Designing a minibinder for an ABM domain-containing protein

The target is an ABM domain-containing protein from Actinomycetes, possibly a single domain of it. Its binding site spans a helical face, the neighbouring strands and nearby loops. Structures and binding changes alike come from computational prediction, not laboratory measurement.

Target sequence: MAYVTLMEFGVDFDTHLKIGETVGDAPVAGLIVHAAGPSEHGVHSLDVWETKEDSTRFFTERMLPALRQLGIEGGPPVNFQEFDLPLVLRG

Starting binder, 91 residues: SELEELVRRRKSAVRWARFLIDAAITAIKELKEKMKRRKEEGEEDEEEEEEDEELLKRLIALLIRYIIQYIIYVIEYIRLLREYEEEEEEQ

In silico complex, binder last:
Amino acid sequence: MAYVTLMEFGVDFDTHLKIGETVGDAPVAGLIVHAAGPSEHGVHSLDVWETKEDSTRFFTERMLPALRQLGIEGGPPVNFQEFDLPLVLRG
Amino acid sequence: SELEELVRRRKSAVRWARFLIDAAITAIKELKEKMKRRKEEGEEDEEEEEEDEELLKRLIALLIRYIIQYIIYVIEYIRLLREYEEEEEEQ
């Protein structure tokens, strides 16, 4: 069972890249896929996780500190969807 | 329509607020497990215990804040949804 999020944020793609740089390049436990690109309202992303807890841990331990460091205060994303998916095929 | 878009965005905000609650719960559970293991191993460090207790208090306060935020977003979502349904019936 994999946990998947589809999100759209109200930041531009350059800001998204800067957030990623601030998070750093240490391995992200439980992350299977991260994909992101520009959207009509900012950036949309797809994230596939081994478990939801891996996703929530990453958010609390790494994403929130990075946002704080950059002075980014986010309201809710423009779009947020989540799914539990039983089938994951890795290429 | 603009009202349809507002309903969709508020629904996403409700889902996001729920995700934040789950993130706080994960952090609390993991901290409690860490504190339990420290006690079982018989390793006492008064400074670490004080820091863990303070962090636990902060996480609980954060969880309460996220729950309140979730409730507010749910109330607003229900209001917007009723307005949208009434507009559709009038057309």

The binder's first helix lies along the site. Its Ser12 hydrogen-bonds to a target strand, its Trp16 and Phe19 rest against target Phe59 and Phe80, and its Asp22 and Glu30 form salt bridges with target Lys52 and Arg57. Each variant swaps binder residues in the parent sequence, meaning the best design so far.

1. Does T26L help or harm predicted binding? It helps. Binder Thr26 hydrogen-bonds to target Thr56, whereas leucine lies against target Glu53 and Arg57. These charged side chains have hydrocarbon stems, and covering them is probably worth more than the lost hydrogen bond. T26L joins the parent sequence.

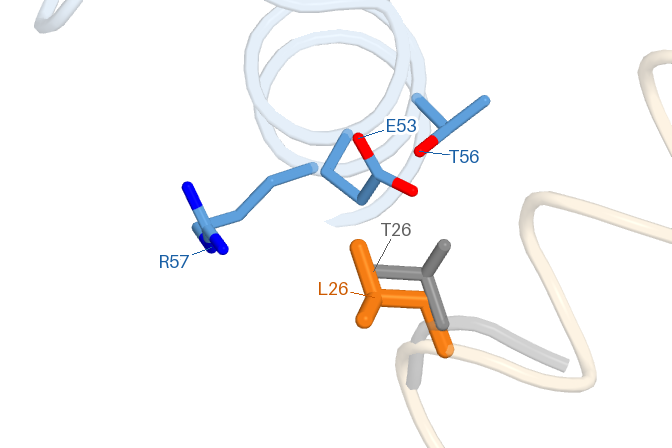
T26L beside target Glu53, Thr56 and Arg57, with the old side chain gray, the new one orange and target residues blue. Throughout, dashed lines are the polar contacts of just the one model drawn; the description keeps to bonds found in a majority of the models.

2. True or false: F19Y/R38K/I78A is predicted to favor binding? False; it strongly disfavors modelled binding. In the parent, binder Phe19 nestles among target Ser55, Thr56, Phe59 and Phe80, while binder Arg38 and Ile78 make no lasting target contact. The variant cannot be placed reliably, so contacts do not reveal which swap is responsible. The parent stands.

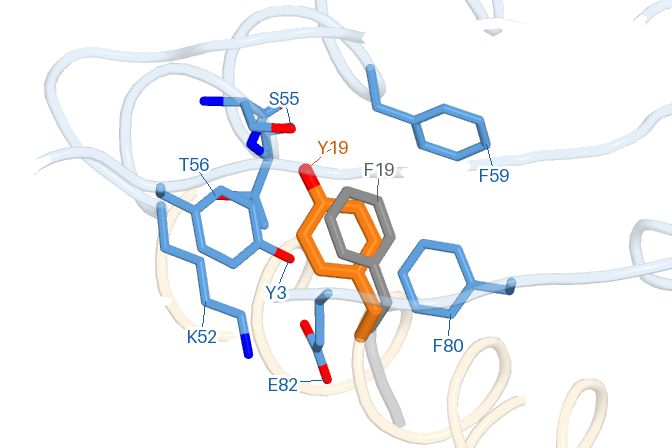
F19Y laid onto the parent's pose, near target Ser55, Thr56, Phe59 and Phe80.

3. What is the expected binding outcome of E76L/R82K? Essentially unchanged binding. Both positions lie on the binder's second helix and engage the target neither before nor after. Binder Arg15 gains a hydrogen bond to the backbone of target Phe80, without evident benefit. Neither swap is kept.

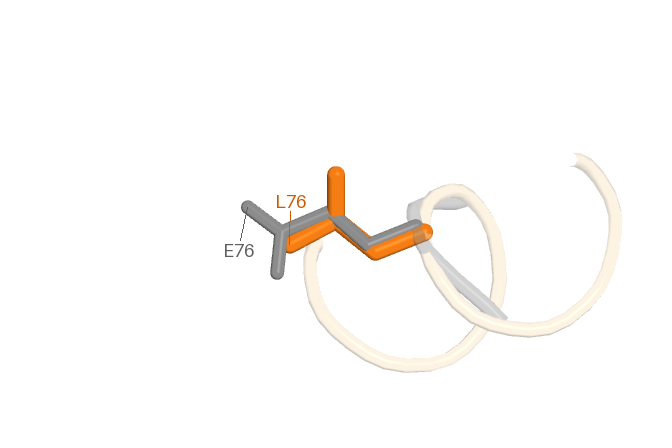
E76L, with no target residue close enough to draw.

4. Does L26F/A27M/Y66F help or harm modelled binding? It harms it greatly. In the parent, binder Leu26 covers target Glu53 and Arg57, while binder Ala27 and Tyr66 graze target Thr60 and Leu64, respectively. Larger side chains at 26 and 27 may crowd the target helix, but without a trustworthy pose or separate tests, that remains a guess. The variant is dropped.

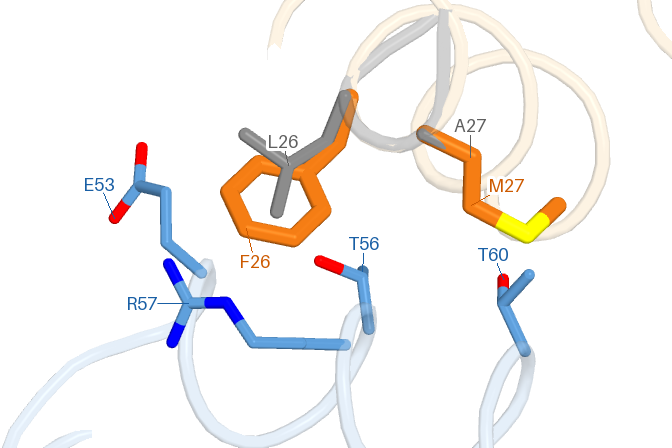
L26F/A27M laid onto the parent's pose, near target Glu53, Thr56, Arg57 and Thr60.

5. True or false: relative to the parent sequence, W16Y favors predicted binding? False; it disfavors it. Binder Trp16 spans target Met7, Phe59, Pro76, Pro77 and Phe80. Tyrosine picks up target Phe9 but loses Met7 and Phe80, suggesting that its smaller ring fills this broad nonpolar patch less well. Trp16 stays.

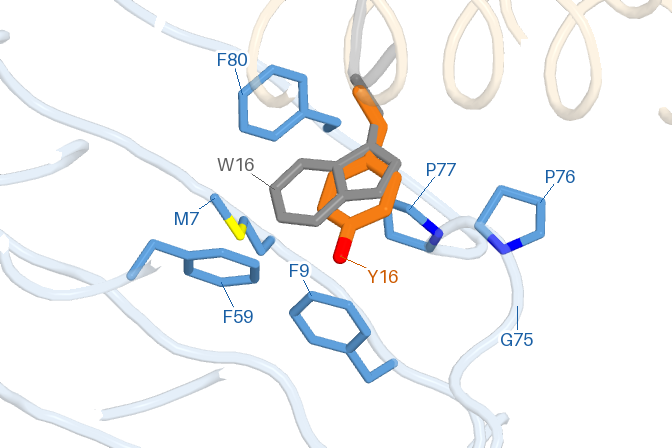
W16Y among target Met7, Phe9, Phe59, Pro76, Pro77 and Phe80.

6. How does R15G/W16Y/K34E affect computed binding? It severely impairs it, leaving no dependable pose. Besides repeating the unfavorable tyrosine, it removes the binder Arg15 side chain that leans on target Phe80; binder Lys34 has no steady target partner. Glycine may also loosen the helix, though the effects cannot be separated. The parent is retained.

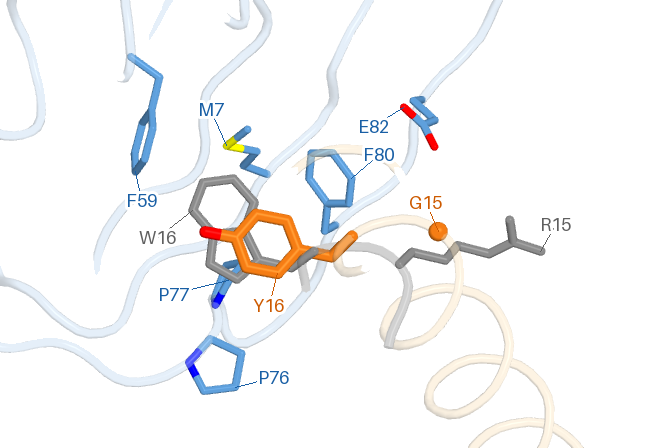
R15G/W16Y laid onto the parent's pose, near target Met7, Phe59, Pro76, Pro77 and Phe80.

7. Is R9L/A23L/E30L expected to help or harm binding? It is expected to harm it badly. Leucine can reproduce neither binder Arg9's hydrogen bond to target His41 nor binder Glu30's salt bridge to target Arg57, and may be too bulky where binder Ala23 meets target Thr56. Any of these could explain why no convincing complex emerges. Nothing carries forward.

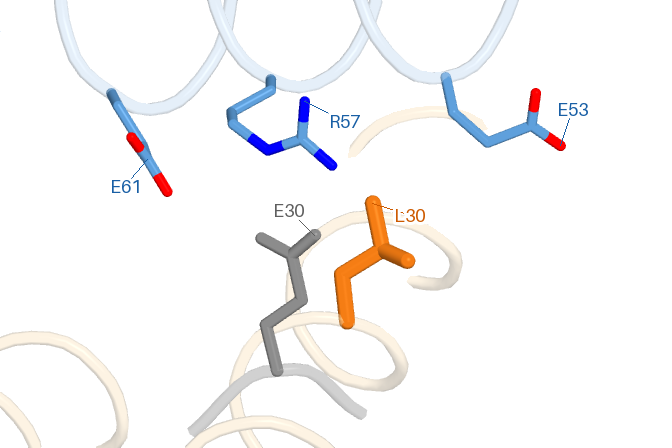
E30L beside target Glu53, Arg57 and Glu61.

8. True or false: L6K/F19Y favors predicted binding? True. Binder Tyr19 preserves phenylalanine's packing against target Ser55, Thr56, Phe59 and Phe80, and adds hydrogen bonds to Ser55's side chain and backbone. Binder Arg15 also gains a hydrogen bond to target Phe80's backbone. Position 6 stays out of contact, making the new hydroxyl the likelier contributor, although neither swap is tested alone. Both join the parent sequence.

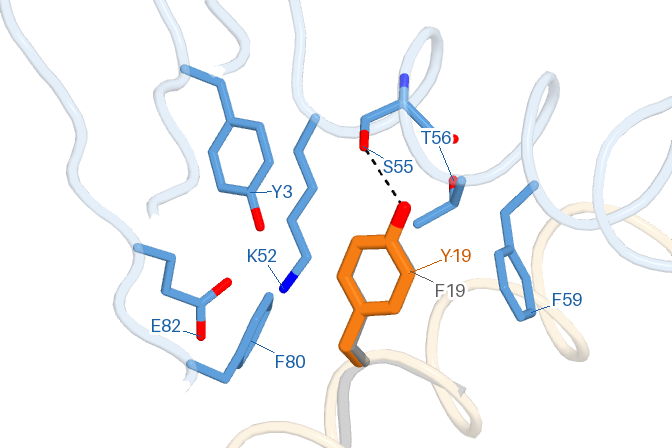
F19Y among target Ser55, Thr56, Phe59 and Phe80.

9. What is the modelled outcome of S12L/W16I/A23Y? Greatly impaired binding, with no reliable placement. The binder loses Ser12, which hydrogen-bonds to target Asn79 and the Phe80 backbone, and Trp16, which covers the nonpolar patch. It also gains a large ring where Ala23 meets target Thr56. Each change plausibly contributes, and all are discarded.

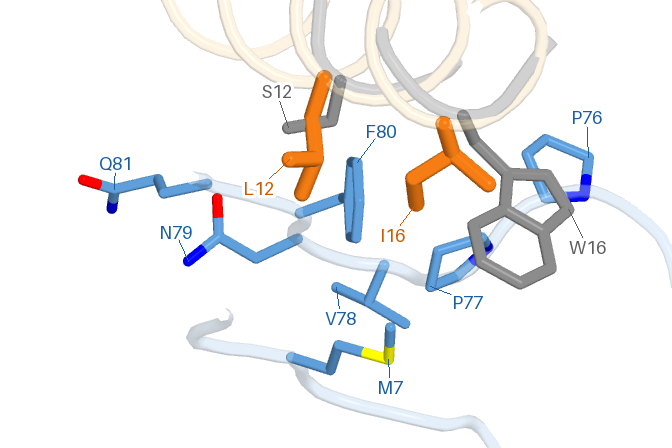
S12L/W16I laid onto the parent's pose, near target Met7, Pro76, Pro77, Asn79 and Phe80.

10. Does K57A/R65K help or harm predicted binding? Neither, really. These second-helix positions have no persistent target contact with either the old or new side chains, which probably explains their tolerance. The parent is unchanged.

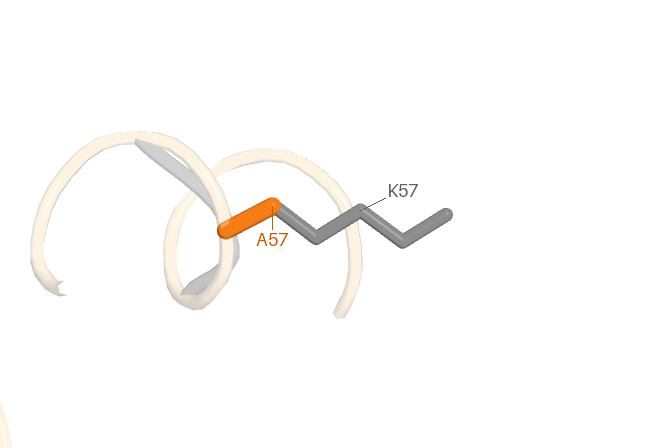
K57A, with no target residue near enough to show.

11. True or false: R58Y favors computed binding? False; it is about the same. Unlike arginine, binder Tyr58 reaches target Arg68 and forms a hydrogen bond. Meanwhile, binder Arg15 loses its bond to target Phe80's backbone, so gain and loss may offset each other. This variant is set aside.

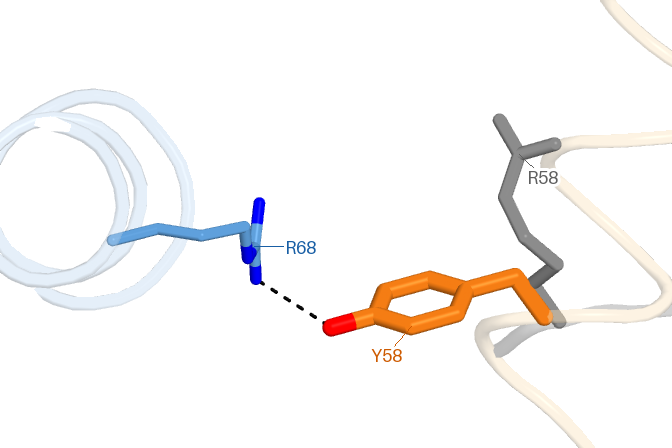
R58Y beside target Arg68.

12. What does S12R do to predicted binding? It impairs it. Arginine keeps a hydrogen bond to target Asn79 and touches target Gln81, but gives up serine's packing against Asn79 and Phe80 and its bond to the Phe80 backbone. Binder Arg9 and Arg15 also lose their hydrogen bonds to target His41 and Phe80. A small polar residue apparently lets the helix sit snugly against the strand. Ser12 stays.

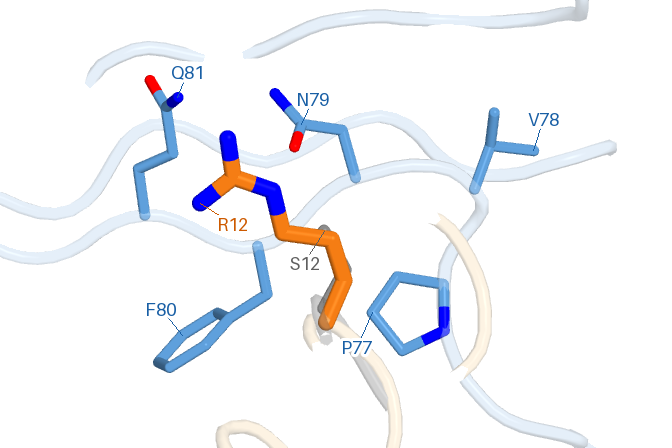
S12R beside target Asn79, Phe80 and Gln81.

13. Does R8N/R58Y/Y66W help or harm modelled binding? It helps. Binder Trp66 rests against target Leu64, which tyrosine only brushes, and binder Tyr58 lies against target Arg68; position 8 remains unengaged. Binder Arg9, Trp16 and Ala27 also gain packing with target Val78, Phe9 and Thr60, respectively. Since R58Y alone is neutral, tryptophan's larger nonpolar surface is a plausible contributor, but credit belongs to the combination. All three swaps join the parent sequence.

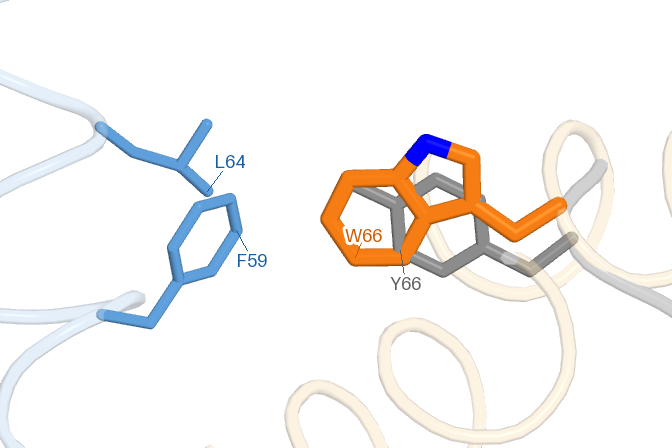
Y66W beside target Phe59 and Leu64.

14. True or false: A13L/L20I/A23H is expected to favor binding? False; predicted binding is far worse, and the pose is uncertain. In the parent, binder Ala13, Leu20 and Ala23 touch target Pro76, Phe59 and Thr56, respectively. Enlarging the alanines and shifting leucine's branch point may spoil a close fit. The parent stands.

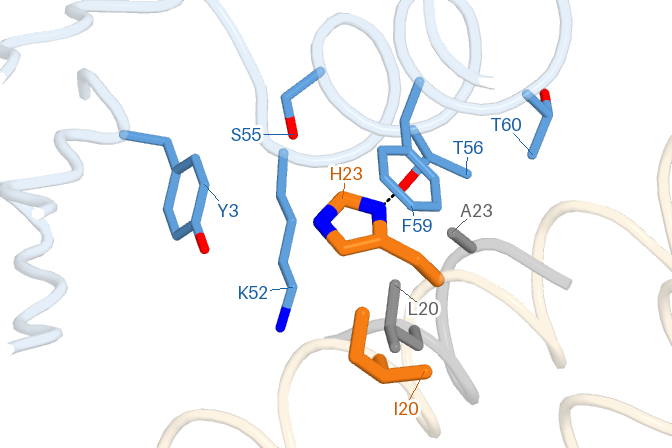
L20I/A23H near target Ser55, Thr56, Phe59 and Thr60.

15. What is the predicted outcome of I78A? Essentially unchanged binding. Neither side chain engages the target from this second-helix position. With Tyr19 also accommodated, variant 2's failure may reflect R38K or the combination, although the parent has since changed. The swap is not kept.

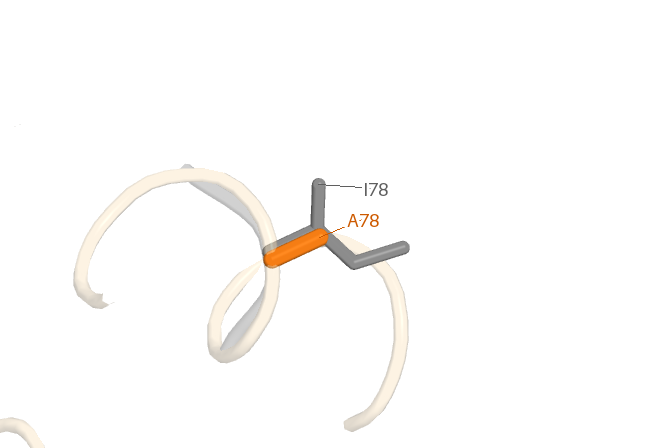
I78A, with no target residue close enough to draw.

16. Does A13R/D22N/L62Y help or harm computed binding? Neither, really. Binder Arg13 maintains alanine's contact with target Pro76. Binder Tyr62 settles against target Leu64, which leucine only skims, and binder Tyr58 joins it. However, binder Asn22 forfeits the salt bridge to target Lys52, binder Trp16 loses target Met7 and Pro76, and binder Arg9 loses target Val78. The changes seem to cancel, and the parent remains.

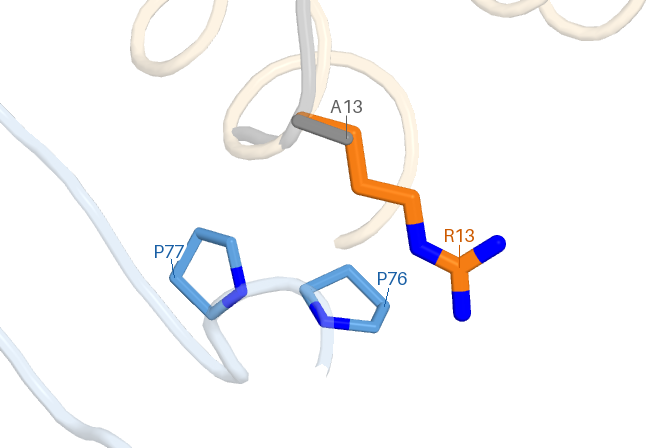
A13R beside target Pro76 and Pro77.

17. True or false: E85L favors predicted binding? False; it is essentially unaffected. Near the end of the binder's second helix, neither glutamate nor leucine finds a lasting target partner. The swap is left out.

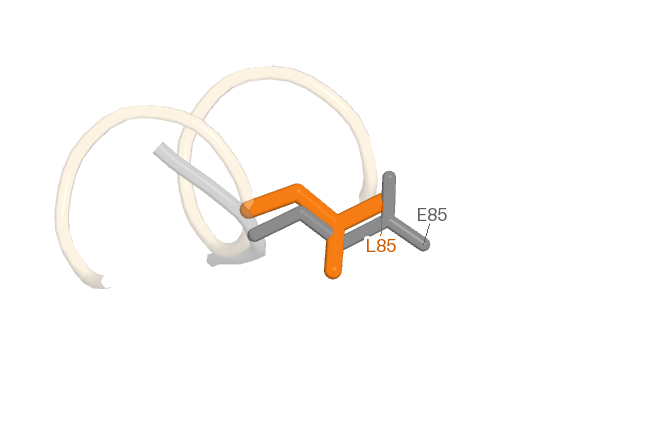
E85L, with no target residue near enough to show.

The best design overall is variant 13, which carries L6K/R8N/F19Y/T26L/R58Y/Y66W. Its interface is modelled with confidence, and its predicted binding is far better than the starting binder's.

Final sequence: SELEEKVNRRKSAVRWARYLIDAAILAIKELKEKMKRRKEEGEEDEEEEEEDEELLKYLIALLIRWIIQYIIYVIEYIRLLREYEEEEEEQ

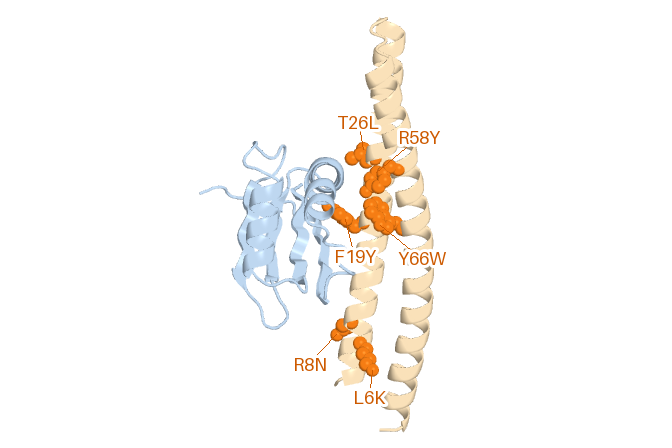
The final complex, with the target pale blue, the binder pale orange and side chains that differ from the start as orange spheres.

The predictions favor an interface centred on the binder's first helix. They support a small hydrogen-bonding serine at 12 against target Asn79 and Phe80, tryptophan at 16 across the nonpolar patch, tyrosine at 19 reaching target Ser55, and leucine at 26 over target Glu53 and Arg57. Binder Arg9, Arg15, Asp22 and Glu30 supply polar contacts, though none is tested alone. On the second helix, the favored combination places Tyr58 and Trp66 against target Arg68 and Leu64.

The predictions argue against a long side chain at binder position 12 or a smaller one at 16. Bulk at 23 also looks risky: every variant enlarging that alanine fares far worse, though always alongside other swaps. Variants that change only positions away from the target bring no predicted gain.